# A nanobody against a stress-response A/B barrel protein

An acidic, partly nonpolar surface poses a particular problem: a binder must cover its hydrocarbon patches without stranding its carboxylates away from water or hydrogen-bond donors. This site, on a stress-response A/B barrel domain-containing protein from Bacillota, combined a glutamate-rich helical stretch with a neighbouring strand and loop. All structures and binding changes described here were predicted computationally, not observed.

Target sequence: MLKYIVLFKFRDPEECLPTVIEKLHGMLGKIPEILSMETGADIWHNGARSYDLALTCTFKNLEAIAVYDKHPAHEEAREYIYAHRVDGKTVVYEIL

Starting nanobody: QVQLVETGGGLVQPGGSLRLSCAASGFTFSYYGMGWARQVPGKGLEWVSRIGLTLRIKYQDSVKGRFTISRDNAKSTVYLQMNSLKPEDTAVYYCAKQGPEDEPNKYLWGQGTQVTVSS

The predicted pose of the binder on its target:
């Protein structure tokens, strides 16, 4: 089982984050490969080191992530996110 | 159903304090910005304060240093602590919820609570 973590930074997080979060959670009903999902908006605000949103998902394997990556619901969320984001970072690691 | 219920209004003398509460239900509270607006007699509706899902805060200039907005996500409640109240703060105060994904700038309003600052 894999842990999938993305950190996002946005130009105007207070305006766009509700929509981003709704689109991300909307994928759960459409993409069965997502085994679990959590989002969290940053509340620490520690300067340039802080991002604005964390997405945490679990997947069965890398093939499931590849299916997720190309899914229409993910592409819709990515299109909105891409229009607003400044930066993003991803890590994927194995859970035993 | 989205529901916003304001409490804590009343009559107070100038220089006094009030604490407004807004109990929210029918949505995932922590996903949305919340705020307070007021309807001053003879004027339109004006923003007082907003608090984001990130806990960033904005105030109208006339209330900075006197009013404090806060939220308790565990209780799905937003507060407005109003200190050093002035007669010009007399208004109906409305709790506000940030709108859905299609219209994030369209806020949903509660029924309001009357605040009267008078000798």
């Amino acid at each position: 089982m894999l842990k999938y973590i993305v950190l996002f930074k946005f130009r105007d997080p207070e305006e766009c984050l509700p929509t981003v979060i709704e689109k991300l959670h909307g994928m759960l009903g459409k993409i069965p490969e997502i085994l679990s999902m959590e989002t969290g908006a940053d509340i620490w605000h520690n300067g340039a080191r802080s991002y604005d949103l964390a997405l945490t998902c679990t997947f069965k394997n890398l093939e499931a992530i590849a299916v997720y990556d190309k899914h229409p619901a993910h592409e819709e969320a990515r299109e909105y996110i891409y229009a607003h984001r400044v930066d993003g970072k991803t890590v994927v690691y194995e859970i035993l | 159903q989205v529901q916003l219920v304001e409490t804590g209004g009343g009559l107070v003398q100038p220089g006094g304090s009030l604490r407004l509460s807004c109990a929210a239900s029918g949505f995932t509270f922590s996903y949305y910005g919340m705020g307070w607006a007021r309807q001053v007699p003879g004027k339109g509706l004006e923003w007082v304060s907003r608090i984001g899902l990130t806990l960033r805060i904005k105030y109208q200039d006339s209330v900075k240093g006197r009013f404090t907005i806060s939220r308790d996500n565990a209780k799905s409640t937003v507060y407005l602590q109003m200190n050093s109240l002035k007669p010009e703060d007399t208004a109906v105060y409305y709790c506000a919820k940030q709108g859905p994904e299609d219209e994030p700038n369209k806020y949903l309003w509660g029924q309001g609570t009357q605040v009267t600052v008078s000798s």

Residues are numbered sequentially along each chain, not by an antibody scheme. Each trial was made on, and compared with, the best design so far, called the parent.

## CDR2 and its CDR3 neighbour around target Glu14

The first trial, T54N in CDR2, was predicted to bind far more weakly. Binder Thr54 had packed against target Glu14 and hydrogen-bonded to it, while its backbone bonded to target His45. The variant had no reliable pose, so it could only be inferred that the longer amide fitted this spot poorly.

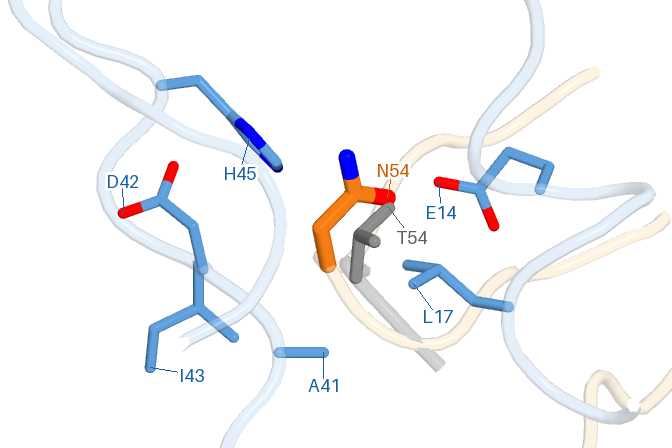
T54N overlaid on the parent's pose, with the old side chain gray, the new one orange, and target residues including Glu14 and His45 blue. Each close-up shows one of several predicted models, with close polar atoms joined by dashes; a bond that most other predictions lack is treated as absent in the text.

R56K, also in CDR2, was predicted to be severely damaging. Binder Arg56 had rested against target Glu14 and His45. Lysine kept the positive charge, yet the variant could not be placed confidently, and the contacts did not explain so large a loss.

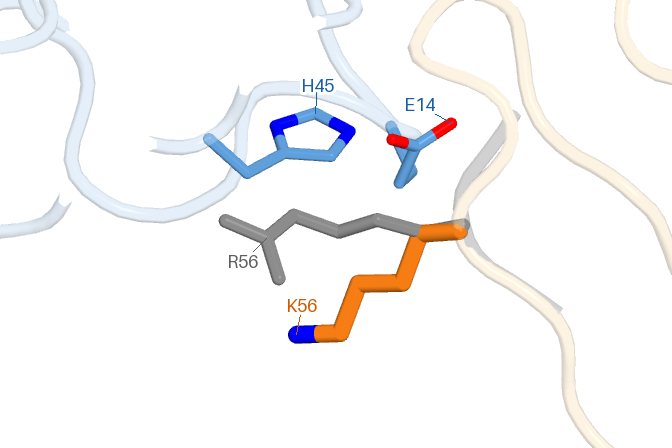
R56K overlaid on the parent's pose, beside target Glu14 and His45.

With T54A, the nanobody was predicted to bind much more weakly. Alanine lacked both the hydroxyl and the branch that threonine presented to target Glu14. Either loss could have mattered, but no dependable complex emerged to distinguish them.

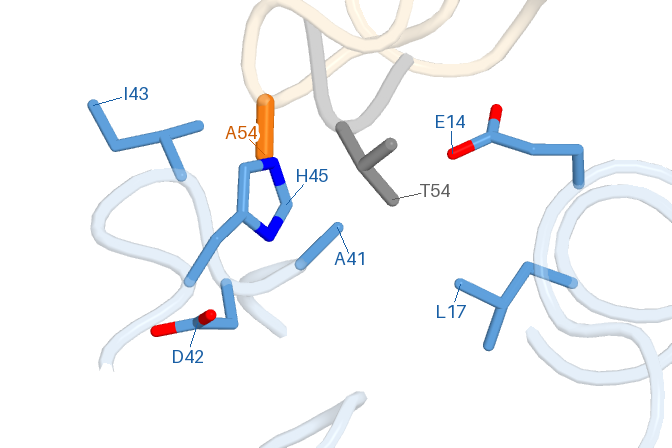
T54A overlaid on the parent's pose, near target Glu14, Ile43 and His45.

Pairing L55G in CDR2 with Q98D in CDR3 was predicted to be highly damaging. Binder Leu55 had covered target Ile43, and binder Gln98 had hydrogen-bonded to the backbone of target Glu14. Glycine removed a nonpolar side chain, while aspartate brought negative charge toward an acidic helix. The pose was uncertain, and neither substitution could be blamed alone.

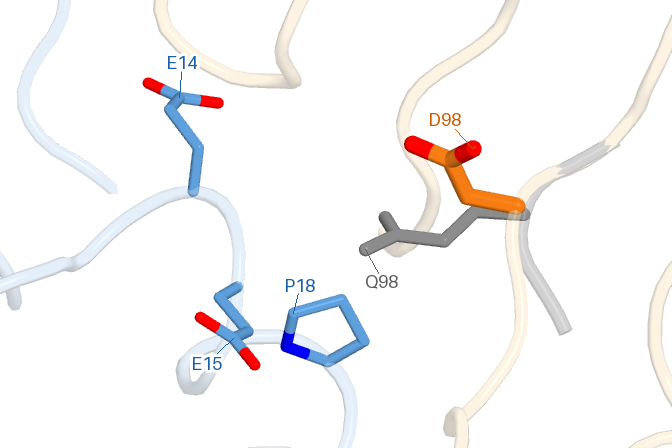
Q98D overlaid on the parent's pose, with target Glu14, Glu15 and Pro18.

The CDR2 variant L53M was predicted to bind far more weakly. Binder Leu53 had nestled against target Leu17, Pro18 and Ala41, between helix and strand. Methionine, also nonpolar but longer and unbranched, gave no trustworthy pose, suggesting that shape mattered here. The starting design remained the parent.

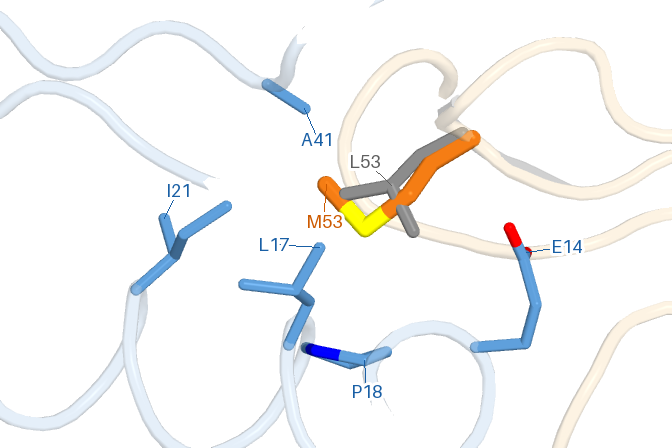
L53M among target Leu17, Pro18, Ile21 and Ala41.

## CDR3 along the helix

Together, the CDR3 substitutions E101G and N105S were predicted to be advantageous. Binder Glu101 had packed against target Thr19 and formed a salt bridge with target Lys23; glycine gave up both but kept the backbone hydrogen bond to Thr19. Binder Asn105 had grazed target Glu15, whereas serine made no lasting contact. Shedding a negative charge near an acidic surface may have helped, although the contacts alone did not explain the gain and neither substitution was isolated. Both were carried forward in the new parent.

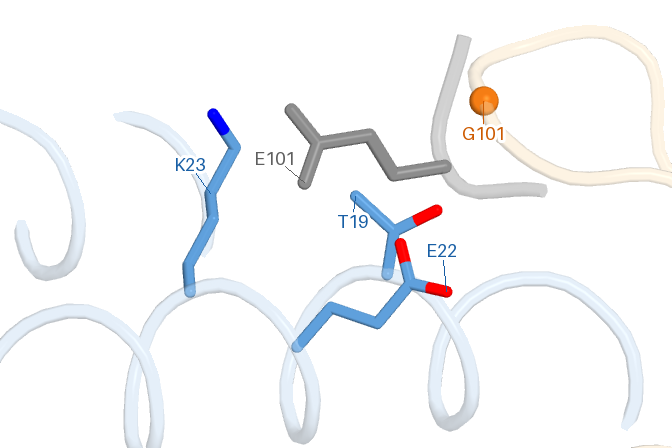
E101G beside target Thr19, Glu22 and Lys23.

## CDR1 on the helix and CDR2 by the loop

Y32K in CDR1 was predicted to bind more weakly. Binder Tyr32 had lain against target Pro18 and hydrogen-bonded to target Glu22, while lysine only brushed Pro18. Elsewhere, binder Leu53 regained packing against Pro18, and binder Arg56 lost its contact with target Glu14. A complementary charge apparently could not replace the ring and its hydroxyl.

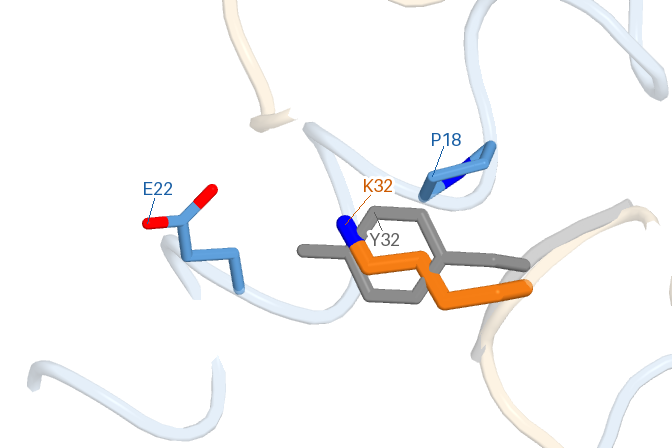
Y32K with target Pro18 and Glu22.

In CDR2, T54S was predicted to be severely damaging. In this parent, binder Thr54 both packed against and hydrogen-bonded to target Glu14 and His45. Serine retained the hydroxyl and lacked only a methyl group, yet yielded no convincing complex. That methyl may have filled space or held the hydroxyl in position.

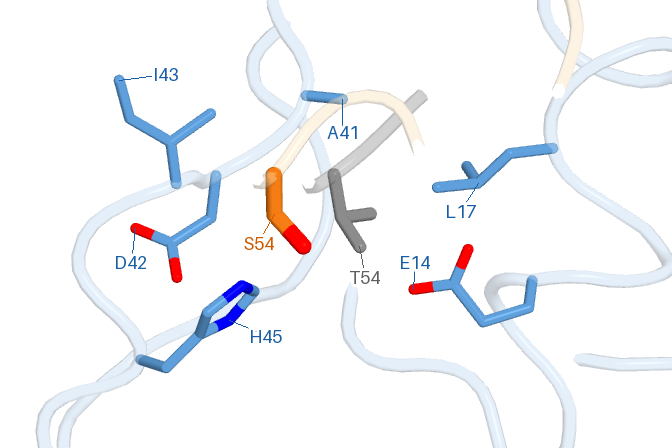
T54S overlaid on the parent's pose, near target Glu14, Leu17 and His45.

The CDR1 double substitution Y31F and Y32N was predicted to be damaging. Binder Phe31 preserved tyrosine's packing against target Ile21 and His25 but lost the hydrogen bond to His25. Binder Asn32 scarcely reached target Pro18 and made no bond to Glu22. Packing also lapsed between binder Thr54 and target His45, and between binder Arg56 and target Glu14. The cost could not be divided between the two substitutions.

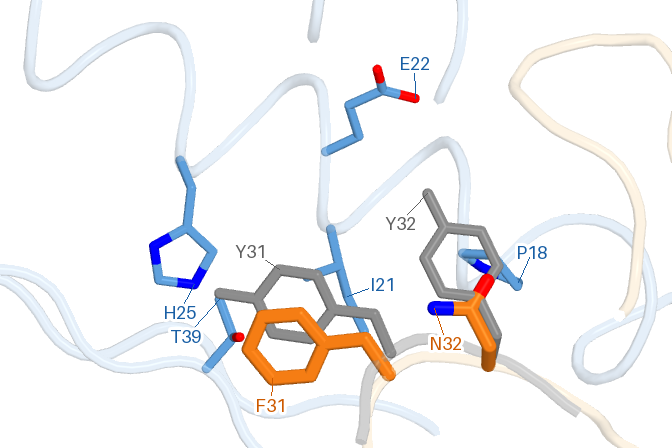
Y31F and Y32N facing target Pro18, Ile21, Glu22 and His25.

R56K, now made on the parent carrying Gly101 and Ser105, was predicted to be tolerated, with binding about unchanged. Binder Lys56 stayed against target His45 but lost arginine's contact with Glu14, which therefore seemed dispensable here. The contrast with the earlier R56K trial might have reflected the altered CDR3 or uncertainty in the modelling. The parent kept Arg56.

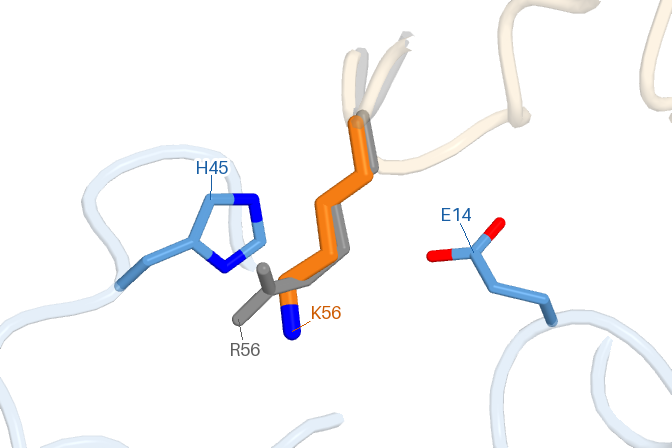
R56K beside target Glu14 and His45.

With Y31W in CDR1, the nanobody was predicted to bind far more tightly. Binder Tyr31 had packed against target Ile21 and His25 and hydrogen-bonded to the latter. Tryptophan gave up that bond but kept the packing and extended it to target Glu22. Broader coverage of the helix by the larger ring probably outweighed the lost polar contact. This variant became the parent.

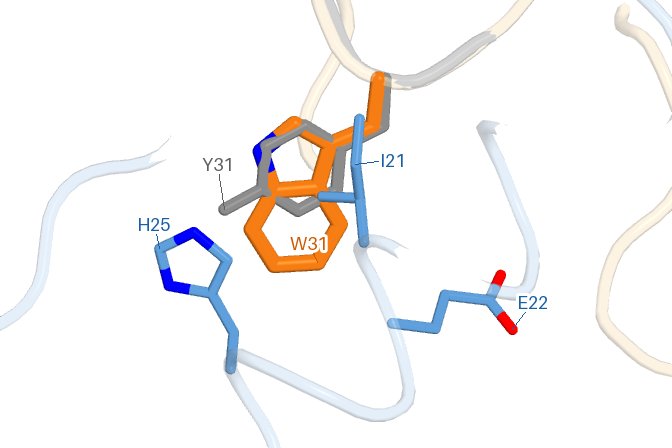
Y31W against target Ile21, Glu22 and His25.

At the adjacent position, Y32I was predicted to be damaging. Binder Tyr32 now packed against both target Pro18 and Glu22 while hydrogen-bonding to the glutamate; isoleucine merely skimmed Pro18. Target Glu22 also lost its packing with binder Trp31 and its bond to the backbone of binder Gly101, and binder Thr54 no longer packed against target His45. Tyrosine may have held Glu22 where other residues could reach it.

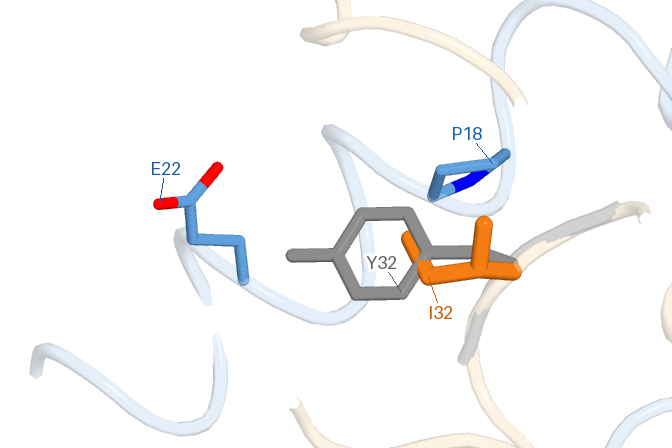
Y32I with target Pro18 and Glu22.

The Y32L variant was predicted to bind more weakly. Binder Leu32 did maintain packing against target Pro18, but tyrosine's contacts with target Glu22 disappeared, as did that of binder Trp31. Covering the proline was apparently not enough, and Tyr32 stayed.

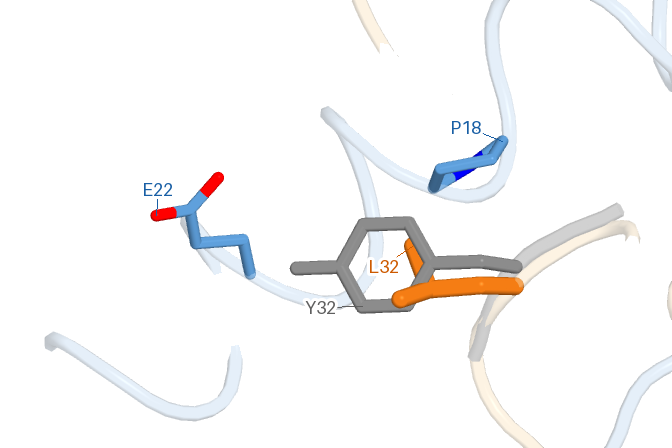
Y32L with target Pro18 and Glu22.

## CDR2 and CDR3 near the start of the helix

L55G and Q98D, repeated on the Trp31 parent, were predicted to be highly damaging. The pair removed the side chains that had met target Ile43 and the backbone of target Glu14, and no reliable pose remained. The larger ring in CDR1 seemingly could not compensate, though the share of each substitution was still unknown.

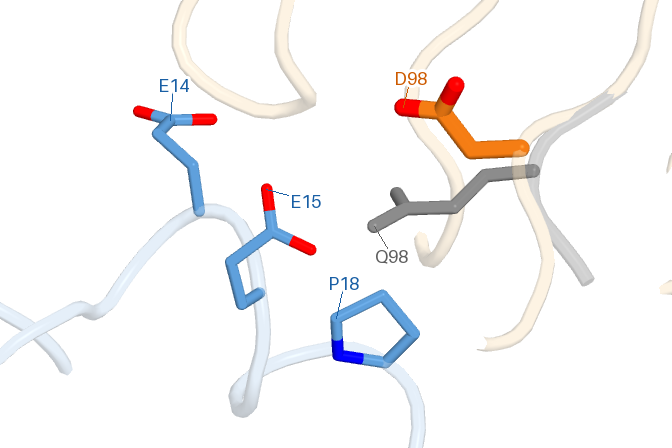
Q98D overlaid on the parent's pose, near target Glu14, Glu15 and Pro18.

A variant combining Q98N and G101N in CDR3 was predicted to bind more weakly. Binder Asn98, one methylene shorter than glutamine, lost the bond to the backbone of target Glu14. Binder Gly101 had bonded through its backbone to target Thr19 and Glu22, whereas Asn101 made only glancing contact with Thr19. Binder Pro104 also stopped packing against target Glu15. Shorter reach, a changed loop shape or both could have been responsible, and neither substitution was kept.

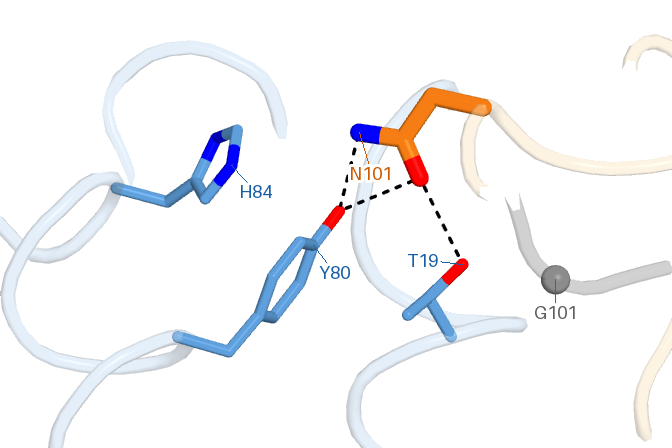
G101N with the parent overlaid on the variant's pose, showing target Thr19, Tyr80 and His84.

T54H in CDR2 was predicted to be severely damaging. Binder Thr54 had fitted against target Glu14 and His45, and the histidine variant could not be positioned with confidence. As with the other replacements here, the likely cause was the loss of threonine's particular combination of compact branching and a hydroxyl.

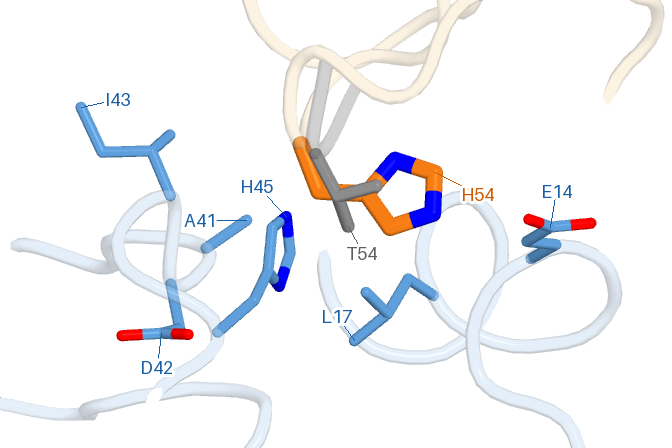
T54H near target Glu14, Asp42, Ile43 and His45.

## The whole interface

The best design carried Y31W, E101G and N105S. It was predicted to bind far more tightly than the start, with moderate confidence in its modelled interface.

Final nanobody: QVQLVETGGGLVQPGGSLRLSCAASGFTFSWYGMGWARQVPGKGLEWVSRIGLTLRIKYQDSVKGRFTISRDNAKSTVYLQMNSLKPEDTAVYYCAKQGPGDEPSKYLWGQGTQVTVSS

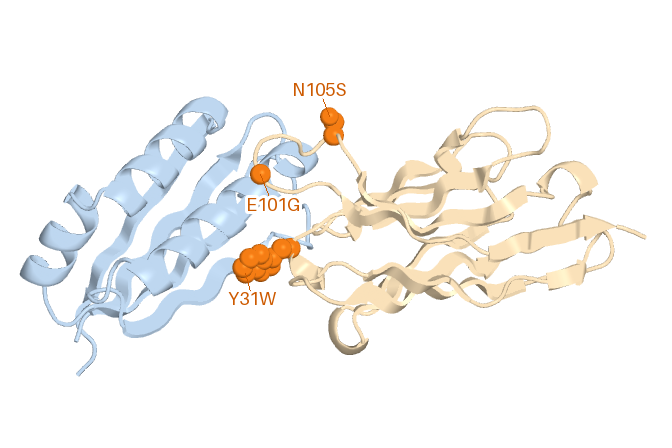
The final complex, with the target pale blue, the binder pale orange, and side chains that differ from the start as orange spheres.

On the helix, the predictions favored two aromatic binder residues: tryptophan at 31 to cover target Ile21, Glu22 and His25, and tyrosine at 32 to engage both target Pro18 and Glu22. Lysine and aliphatic side chains at 32 were disfavored.

In CDR2 they favored leucine over methionine at 53, against target Leu17 and Ala41, and threonine at 54, between target Glu14 and His45, where even serine was predicted to be highly damaging. Arginine was the safer choice at 56, since lysine was tolerated in only one of two backgrounds.

Evidence from paired substitutions supported binder Leu55 against target Ile43, binder Gln98 reaching the backbone of target Glu14, and small, uncharged residues at 101 and 105, with glycine at 101 bonding through its backbone. Overall, the predictions favored broad aromatic coverage of the helix and closely fitted, branched side chains in CDR2, and argued against shortening Gln98 together with either removing the Leu55 side chain or enlarging Gly101.